An alanine in a loop of the target, a type 11 methyltransferase from Methylococcaceae, lay where the first and third helices of a 66-residue minibinder met its surface, offering both a methyl group for packing and backbone for hydrogen bonds. All structures and binding outcomes described here were predicted computationally, and none was measured in an experiment.

Target sequence: MKTKQAPLPHLRQAFLEWYHATTLGQILQTIEASFLQGSLNPTYNQKILQVDQLGCENLYIHEPFIQNFFLVGREQSPGPYVRHIIRANPEALPVASETIDILILPHVIDFEFNRHQILHEVERVLKPNGRLFILSLNPWSVRGIIQYLPRRSSFWRPNFISSYRLLEWLSLLKFDAEFSAAFSIASSKVIQKPDSVFSKSRANLSFAFGIKAIKRTYTLIPIQPKWISTPGLVPGHMFETSE

Starting binder sequence: MDIEAFLELVISGLIPVEEVDEGLEALLAANPDVDEKSVAYYRRLAEIIKREHRRMKKRHPEFFDN

Folding the sequences together gives this model.
Amino acid sequence: MKTKQAPLPHLRQAFLEWYHATTLGQILQTIEASFLQGSLNPTYNQKILQVDQLGCENLYIHEPFIQNFFLVGREQSPGPYVRHIIRANPEALPVASETIDILILPHVIDFEFNRHQILHEVERVLKPNGRLFILSLNPWSVRGIIQYLPRRSSFWRPNFISSYRLLEWLSLLKFDAEFSAAFSIASSKVIQKPDSVFSKSRANLSFAFGIKAIKRTYTLIPIQPKWISTPGLVPGHMFETSE
Amino acid sequence: MDIEAFLELVISGLIPVEEVDEGLEALLAANPDVDEKSVAYYRRLAEIIKREHRRMKKRHPEFFDN
Repeated sequence: MKTKQAPLPHLRQAFLEWYHATTLGQILQTIEASFLQGSLNPTYNQKILQVDQLGCENLYIHEPFIQNFFLVGREQSPGPYVRHIIRANPEALPVASETIDILILPHVIDFEFNRHQILHEVERVLKPNGRLFILSLNPWSVRGIIQYLPRRSSFWRPNFISSYRLLEWLSLLKFDAEFSAAFSIASSKVIQKPDSVFSKSRANLSFAFGIKAIKRTYTLIPIQPKWISTPGLVPGHMFETSE
Repeated sequence: MDIEAFLELVISGLIPVEEVDEGLEALLAANPDVDEKSVAYYRRLAEIIKREHRRMKKRHPEFFDN
């Protein structure tokens, strides 16, 4: 009997199929792309790395920045709009340390077991003062995606990470990070920088969220990342006792 | 609960899709001041939600039941 569960990157492929093929997915795509287009604000000489394909890069990367846009993908991309595609595992980026000005991490953390190693590689390749943009699903929006899994996968456990925990991880990794936006499909809106009790409540109900982070220019103190051991990132956090 | 939050929960799968029509109409009845353009928008969104759920069940029945 095969003991392996379906890998989480297979679920990312299913998410991307929904993201591109459905009206609801296209609403999310539109508002997330609008957020990135309004937030990236690159200059001519800045290098932009996106870790893994999203499939709508043309909505937020335009001339002249296309020539400095690099995509790390697990599969050969058919996209003619992206000039620089690197086939690699996000846990070991084929990119020199401190060379990237802007890094985009779009719905990658949602679907990876080894999130800590990915974020460590992201921190390694970013320049001091480099900027990081993360798109993630809210943990409860996962139930909408889970309903598309085979019935035999009833033992499957969600492993998505809350914005609160992601912000904690980023702070331990030398980032000044903030919850920047929530993406509501029902309203077709980006909830920018929620700061009232009402807007924070609406942001917490939104299908997805965006985090912006800046890599510090110096190390404040030598702090080990709080690895609650890698098992703490395994699906079903509430059922894990490892530490 | 506002109408957009309710619809977001249906999209997220936290409220079953089978409850969208009854829930939406109850919320609209409780909020008679919602303008006609917004009512039309919410009803159209509910129809999109139901249609896309049915299409996913038809195209990928292995994800729901066999």

Each candidate was made from the template, meaning the best design up to that point, and compared with it.

The first candidate carried E52Q in helix 3, where binder Glu52 lay against target Thr22 and Thr23 and hydrogen-bonded to the Thr23 side chain and the backbone of Thr23 and Leu24. It ranked lower. Gln52 touched Thr22 and Leu24 but made none of those bonds, suggesting that the backbone amides at the start of this target helix preferred a charged acceptor.

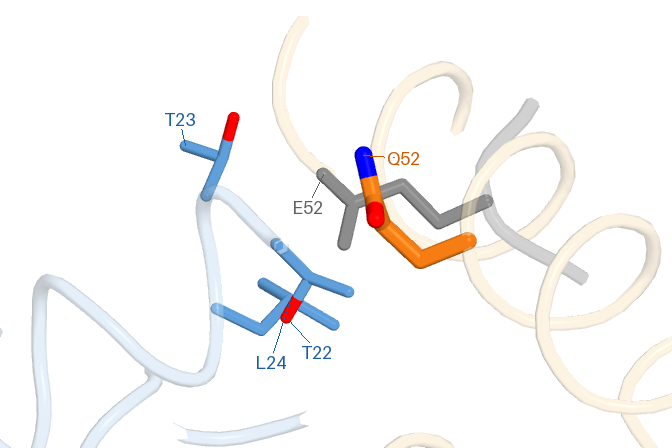
E52Q beside target Thr22, Thr23 and Leu24, with the old side chain in gray, the new one in orange and target residues in blue. Each close-up shows one of several predicted models, with close polar atoms joined by dashes; the description keeps to bonds found in a majority of the models.

F63I altered the binder's C-terminal loop, where Phe63 rested on target Tyr148, Leu149 and Pro150. The candidate came out about level and was not retained. Ile63 reached only Leu149, so the ring's wider contact apparently added little in this template.

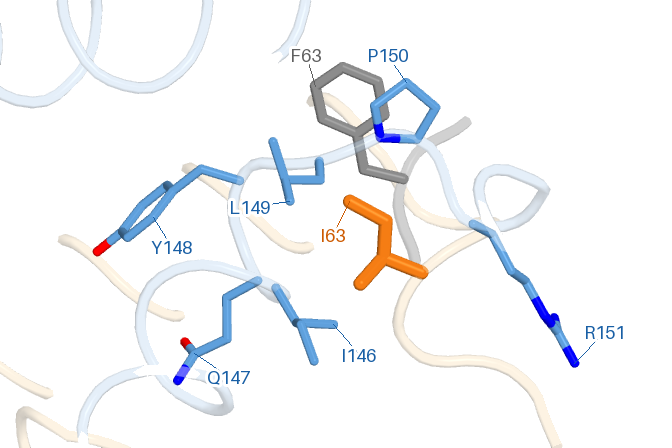
F63I with the target segment from Ile146 to Arg151.

E8V replaced a helix 1 glutamate that hydrogen-bonded to target Ser184 and the backbone of Ile185, Ala186 and Phe207, while fitting against Ser184, Ala186 and Ser206. The calculation strongly disfavored it. No reliable binding mode emerged, probably because a short hydrocarbon side chain could not satisfy these polar groups.

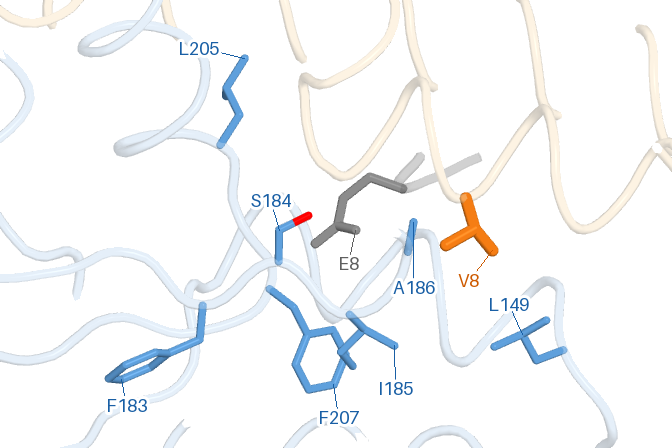
E8V among target residues including Ser184, Ile185, Ala186 and Phe207.

E8R exchanged the same backbone-binding glutamate for arginine. This candidate fell far behind in the prediction and could not be placed with confidence. Arginine is a bulky, positive hydrogen-bond donor, a likely mismatch for a pocket that seemed to require an acceptor.

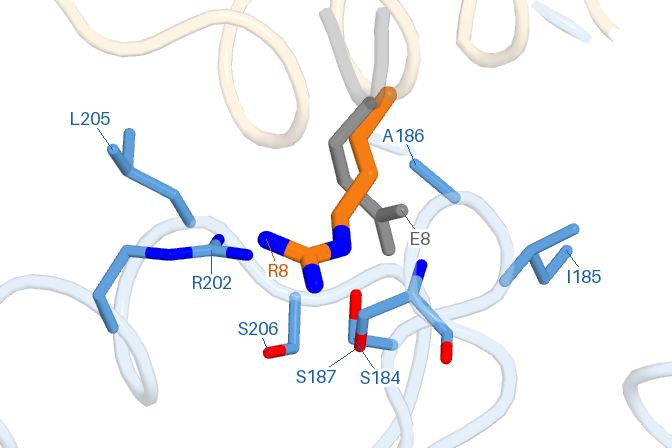
E8R overlaid on the template's pose, near target Ser184, Ala186, Arg202 and Ser206.

R55Y changed a helix 3 arginine that had no persistent contact with the target. The candidate ranked higher and became the template. Tyr55 lay against target Ala21 and Thr22, and binder Met56, His60 and Phe63 gained contacts with target Trp18, Ala14 and Leu11, respectively. The ring may have covered the small side chains there and helped settle this end of the binder along the target helix.

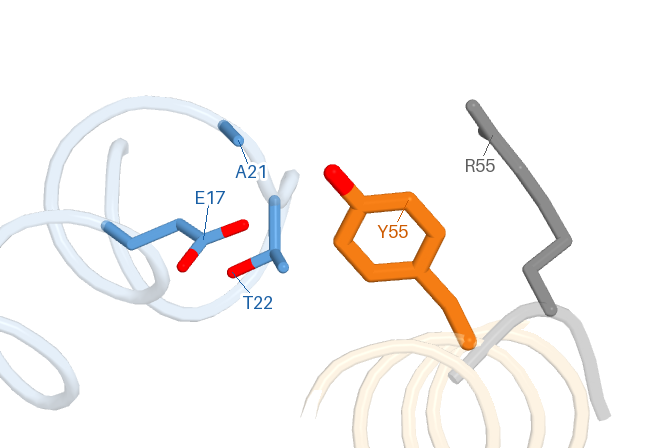
R55Y with target Glu17, Ala21 and Thr22.

E8M put methionine in place of the glutamate bonded to target Ser184 and the nearby backbone. It ranked far lower, with no dependable pose. Methionine has comparable reach, which implied that length alone could not substitute for the carboxylate.

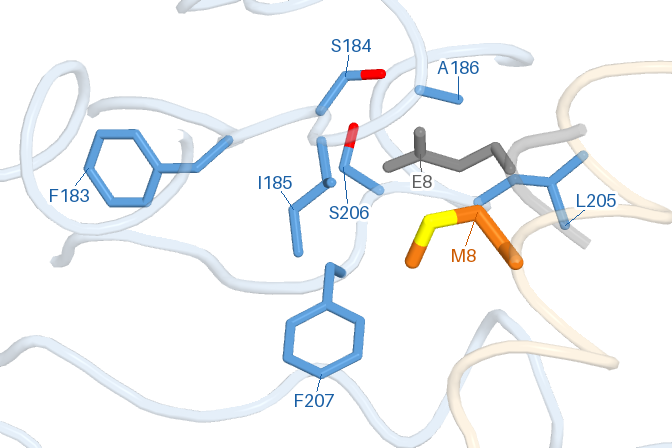
E8M with target Phe183 to Ala186 and Leu205 to Phe207.

E52R/H60E altered both binder Glu52, bonded to target Thr23 and Leu24, and loop residue His60, which touched target Ala14 and hydrogen-bonded to Glu17. The pair was heavily disfavored, and the binder's placement became uncertain. Arginine would be a poor partner for backbone amides, and glutamate might repel Glu17, but the two effects could not be separated.

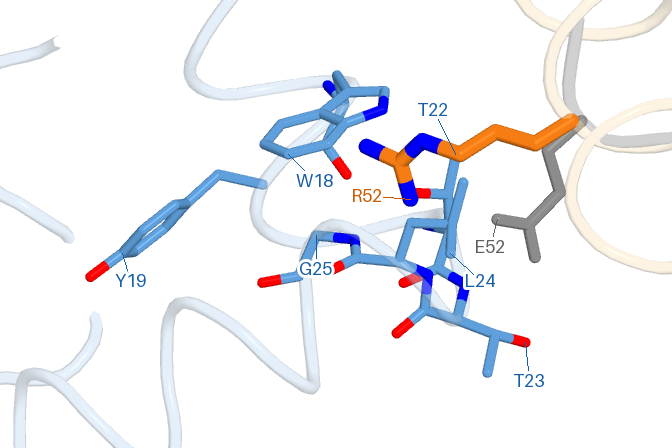
E52R from the double mutant, superposed on the template's pose near target Trp18, Thr22, Thr23 and Leu24.

In H53K, lysine replaced a helix 3 histidine that leaned on target Gln147. The candidate came out far behind, without a convincing complex. A flat, largely neutral ring may have suited this spot better than a flexible cation, although that modest contact did not explain so large a drop.

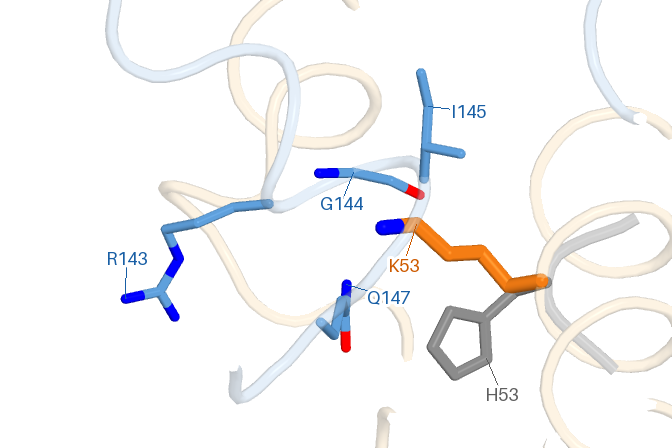
H53K laid onto the template's pose, with target Arg143, Gly144, Ile145 and Gln147.

L7E introduced an acid in helix 1, where Leu7 only grazed target Ala186. It ranked far below the template and gave no trustworthy pose. The direct contact offered little explanation; the mutation may have disturbed the binder's own packing or put a like charge too near its Glu8.

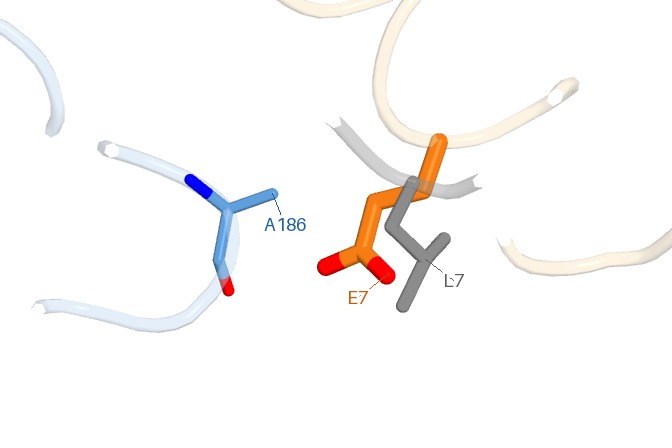
L7E next to target Ala186.

H60Y enlarged the loop histidine that touched target Ala14 and bonded to Glu17. The calculation favored this candidate, and it became the template, with R55Y retained. Tyr60 kept a hydrogen bond to Glu17 and spread across target His10, Ala14 and Glu17. Binder Tyr55 also gained a bond to Glu17, and Met56 reached Ala14. The larger ring plausibly covered more of the helix face while preserving a polar partner for the acid.

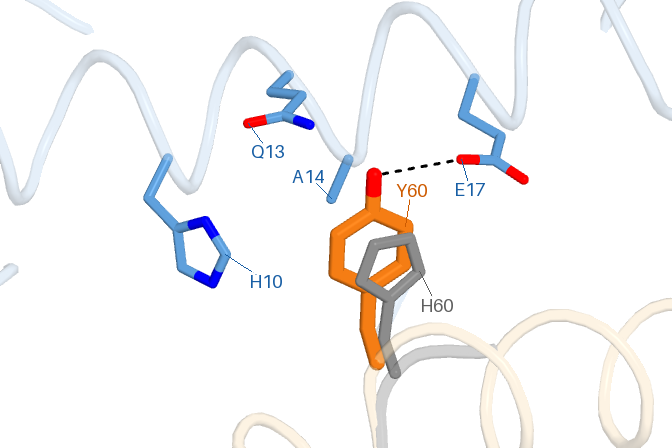
H60Y with target His10, Gln13, Ala14 and Glu17.

L45K replaced a helix 3 leucine that sat against target Ala186. The candidate came out behind. Lys45 hydrogen-bonded to the Ala186 backbone, but binder Tyr41 lost its own bond to that backbone, and binder Arg59 no longer packed against target Glu17. Lysine seemingly displaced an existing donor while giving up a nonpolar contact.

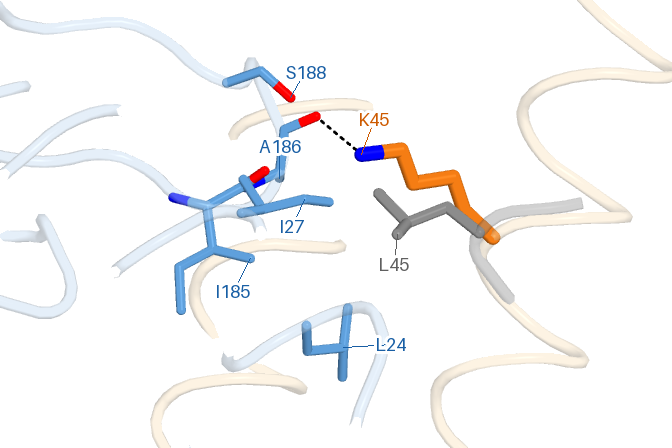
L45K with target Leu24, Ile27, Ile185, Ala186 and Ser188.

D2E lengthened a helix 1 aspartate that formed a salt bridge with target Arg202. The ranking was essentially unchanged, and the template kept Asp2. Glu2 made the same bridge, suggesting that either acid could reach the flexible arginine.

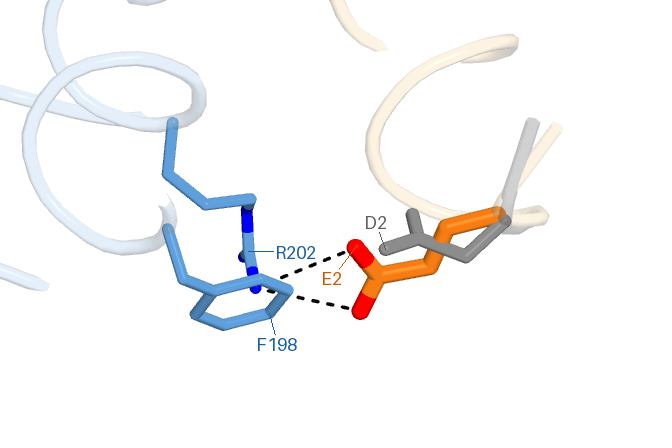
D2E with target Phe198 and Arg202.

I11M changed a helix 1 isoleucine nestled among target Leu24, Ile185, Ala186 and Phe207. It was strongly disfavored. Met11 kept the other contacts but lost Phe207, and the packing of binder Glu8 shifted from Ala186 to Ile185. Farther away, binder Tyr55 and Phe64 lost touch with target Ala21 and Ile146, respectively. The branched shape of isoleucine therefore appeared to matter for seating the binder, beyond its hydrophobicity.

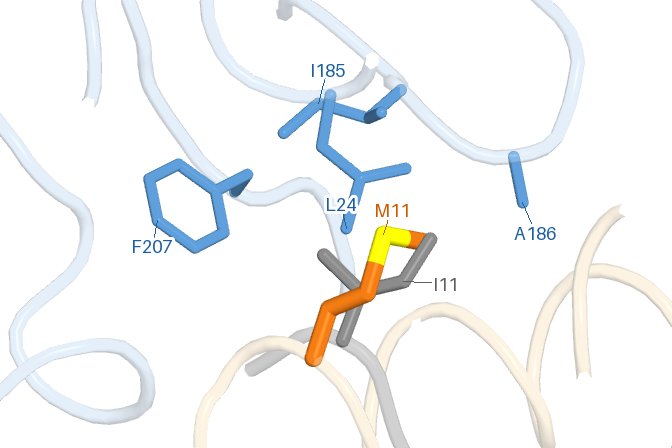
I11M among target Leu24, Ile185, Ala186 and Phe207.

E62N shortened and neutralized a loop glutamate that hydrogen-bonded to target His10. The candidate ranked far lower, and its binding mode was unresolved. Lost reach or charge may have released the binder's tail, though that bond alone hardly accounted for the size of the effect.

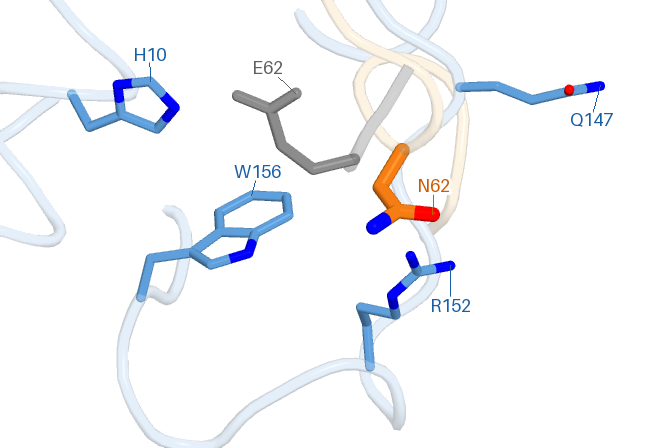
E62N overlaid on the template's pose, with target His10, Gln147, Arg152 and Trp156.

E52D/R59K made two charge-preserving mutations in helix 3, where Glu52 bonded to target Thr23 and Leu24 and Arg59 formed a salt bridge with target Glu17. The candidate came out ahead in the prediction, and both mutations were kept. Asp52 retained the backbone bonds and added packing against Leu24, though it lacked the bond to the Thr23 side chain, while Lys59 preserved the salt bridge. Binder Arg51 now bonded to Thr23, Tyr55 packed against Glu17 and Met56 reached target Thr22, whereas Tyr60 lost its bond to Glu17. The shorter acid may have drawn the helices closer, but neither mutation was tested alone.

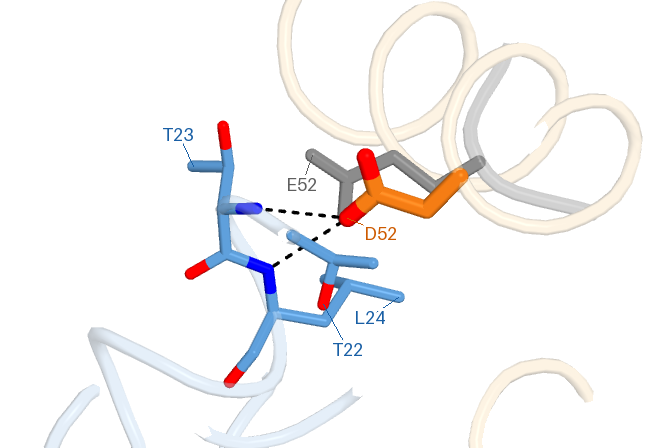
E52D from the double mutant, with target Thr22, Thr23 and Leu24.

The best design overall carried E52D/R55Y/R59K/H60Y and ranked far higher than the starting binder, with a confidently predicted interface.

Final binder sequence: MDIEAFLELVISGLIPVEEVDEGLEALLAANPDVDEKSVAYYRRLAEIIKRDHRYMKKKYPEFFDN

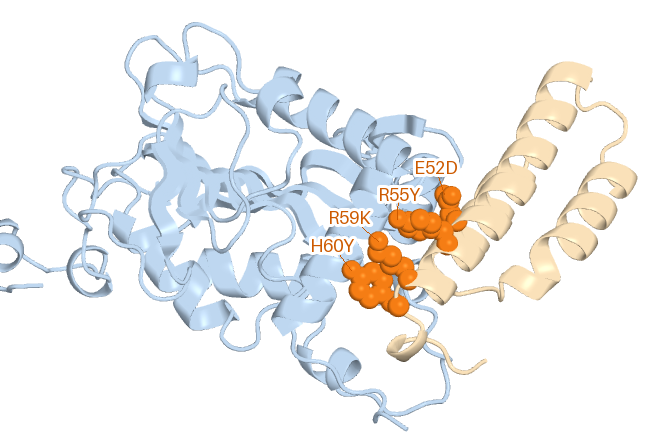
The whole final complex, with the target in pale blue, the binder in pale orange and side chains that differ from the start as orange spheres.

Taken together, the predictions favored a binder that presented carboxylates to the target backbone: glutamate at binder position 8 for Ile185, Ala186 and Phe207, and an acid at position 52 for Thr23 and Leu24, best as aspartate in combination with Lys59. Between these anchors they favored branched, nonpolar side chains, with binder Ile11 in the patch around target Leu24 and Phe207 and binder Leu45 on Ala186. Along the target surface from His10 to Thr22, tyrosines were preferred at binder positions 55 and 60, accompanied by a positive residue at 59 facing Glu17. The calculation also favored keeping binder Leu7, His53 and Glu62, for less evident reasons, and was indifferent to the mutations tried at positions 2 and 63. It disfavored neutralizing or reversing the anchoring acids, putting glutamate at 7 or lysine at 45 or 53, and trading the compact isoleucine at 11 for methionine.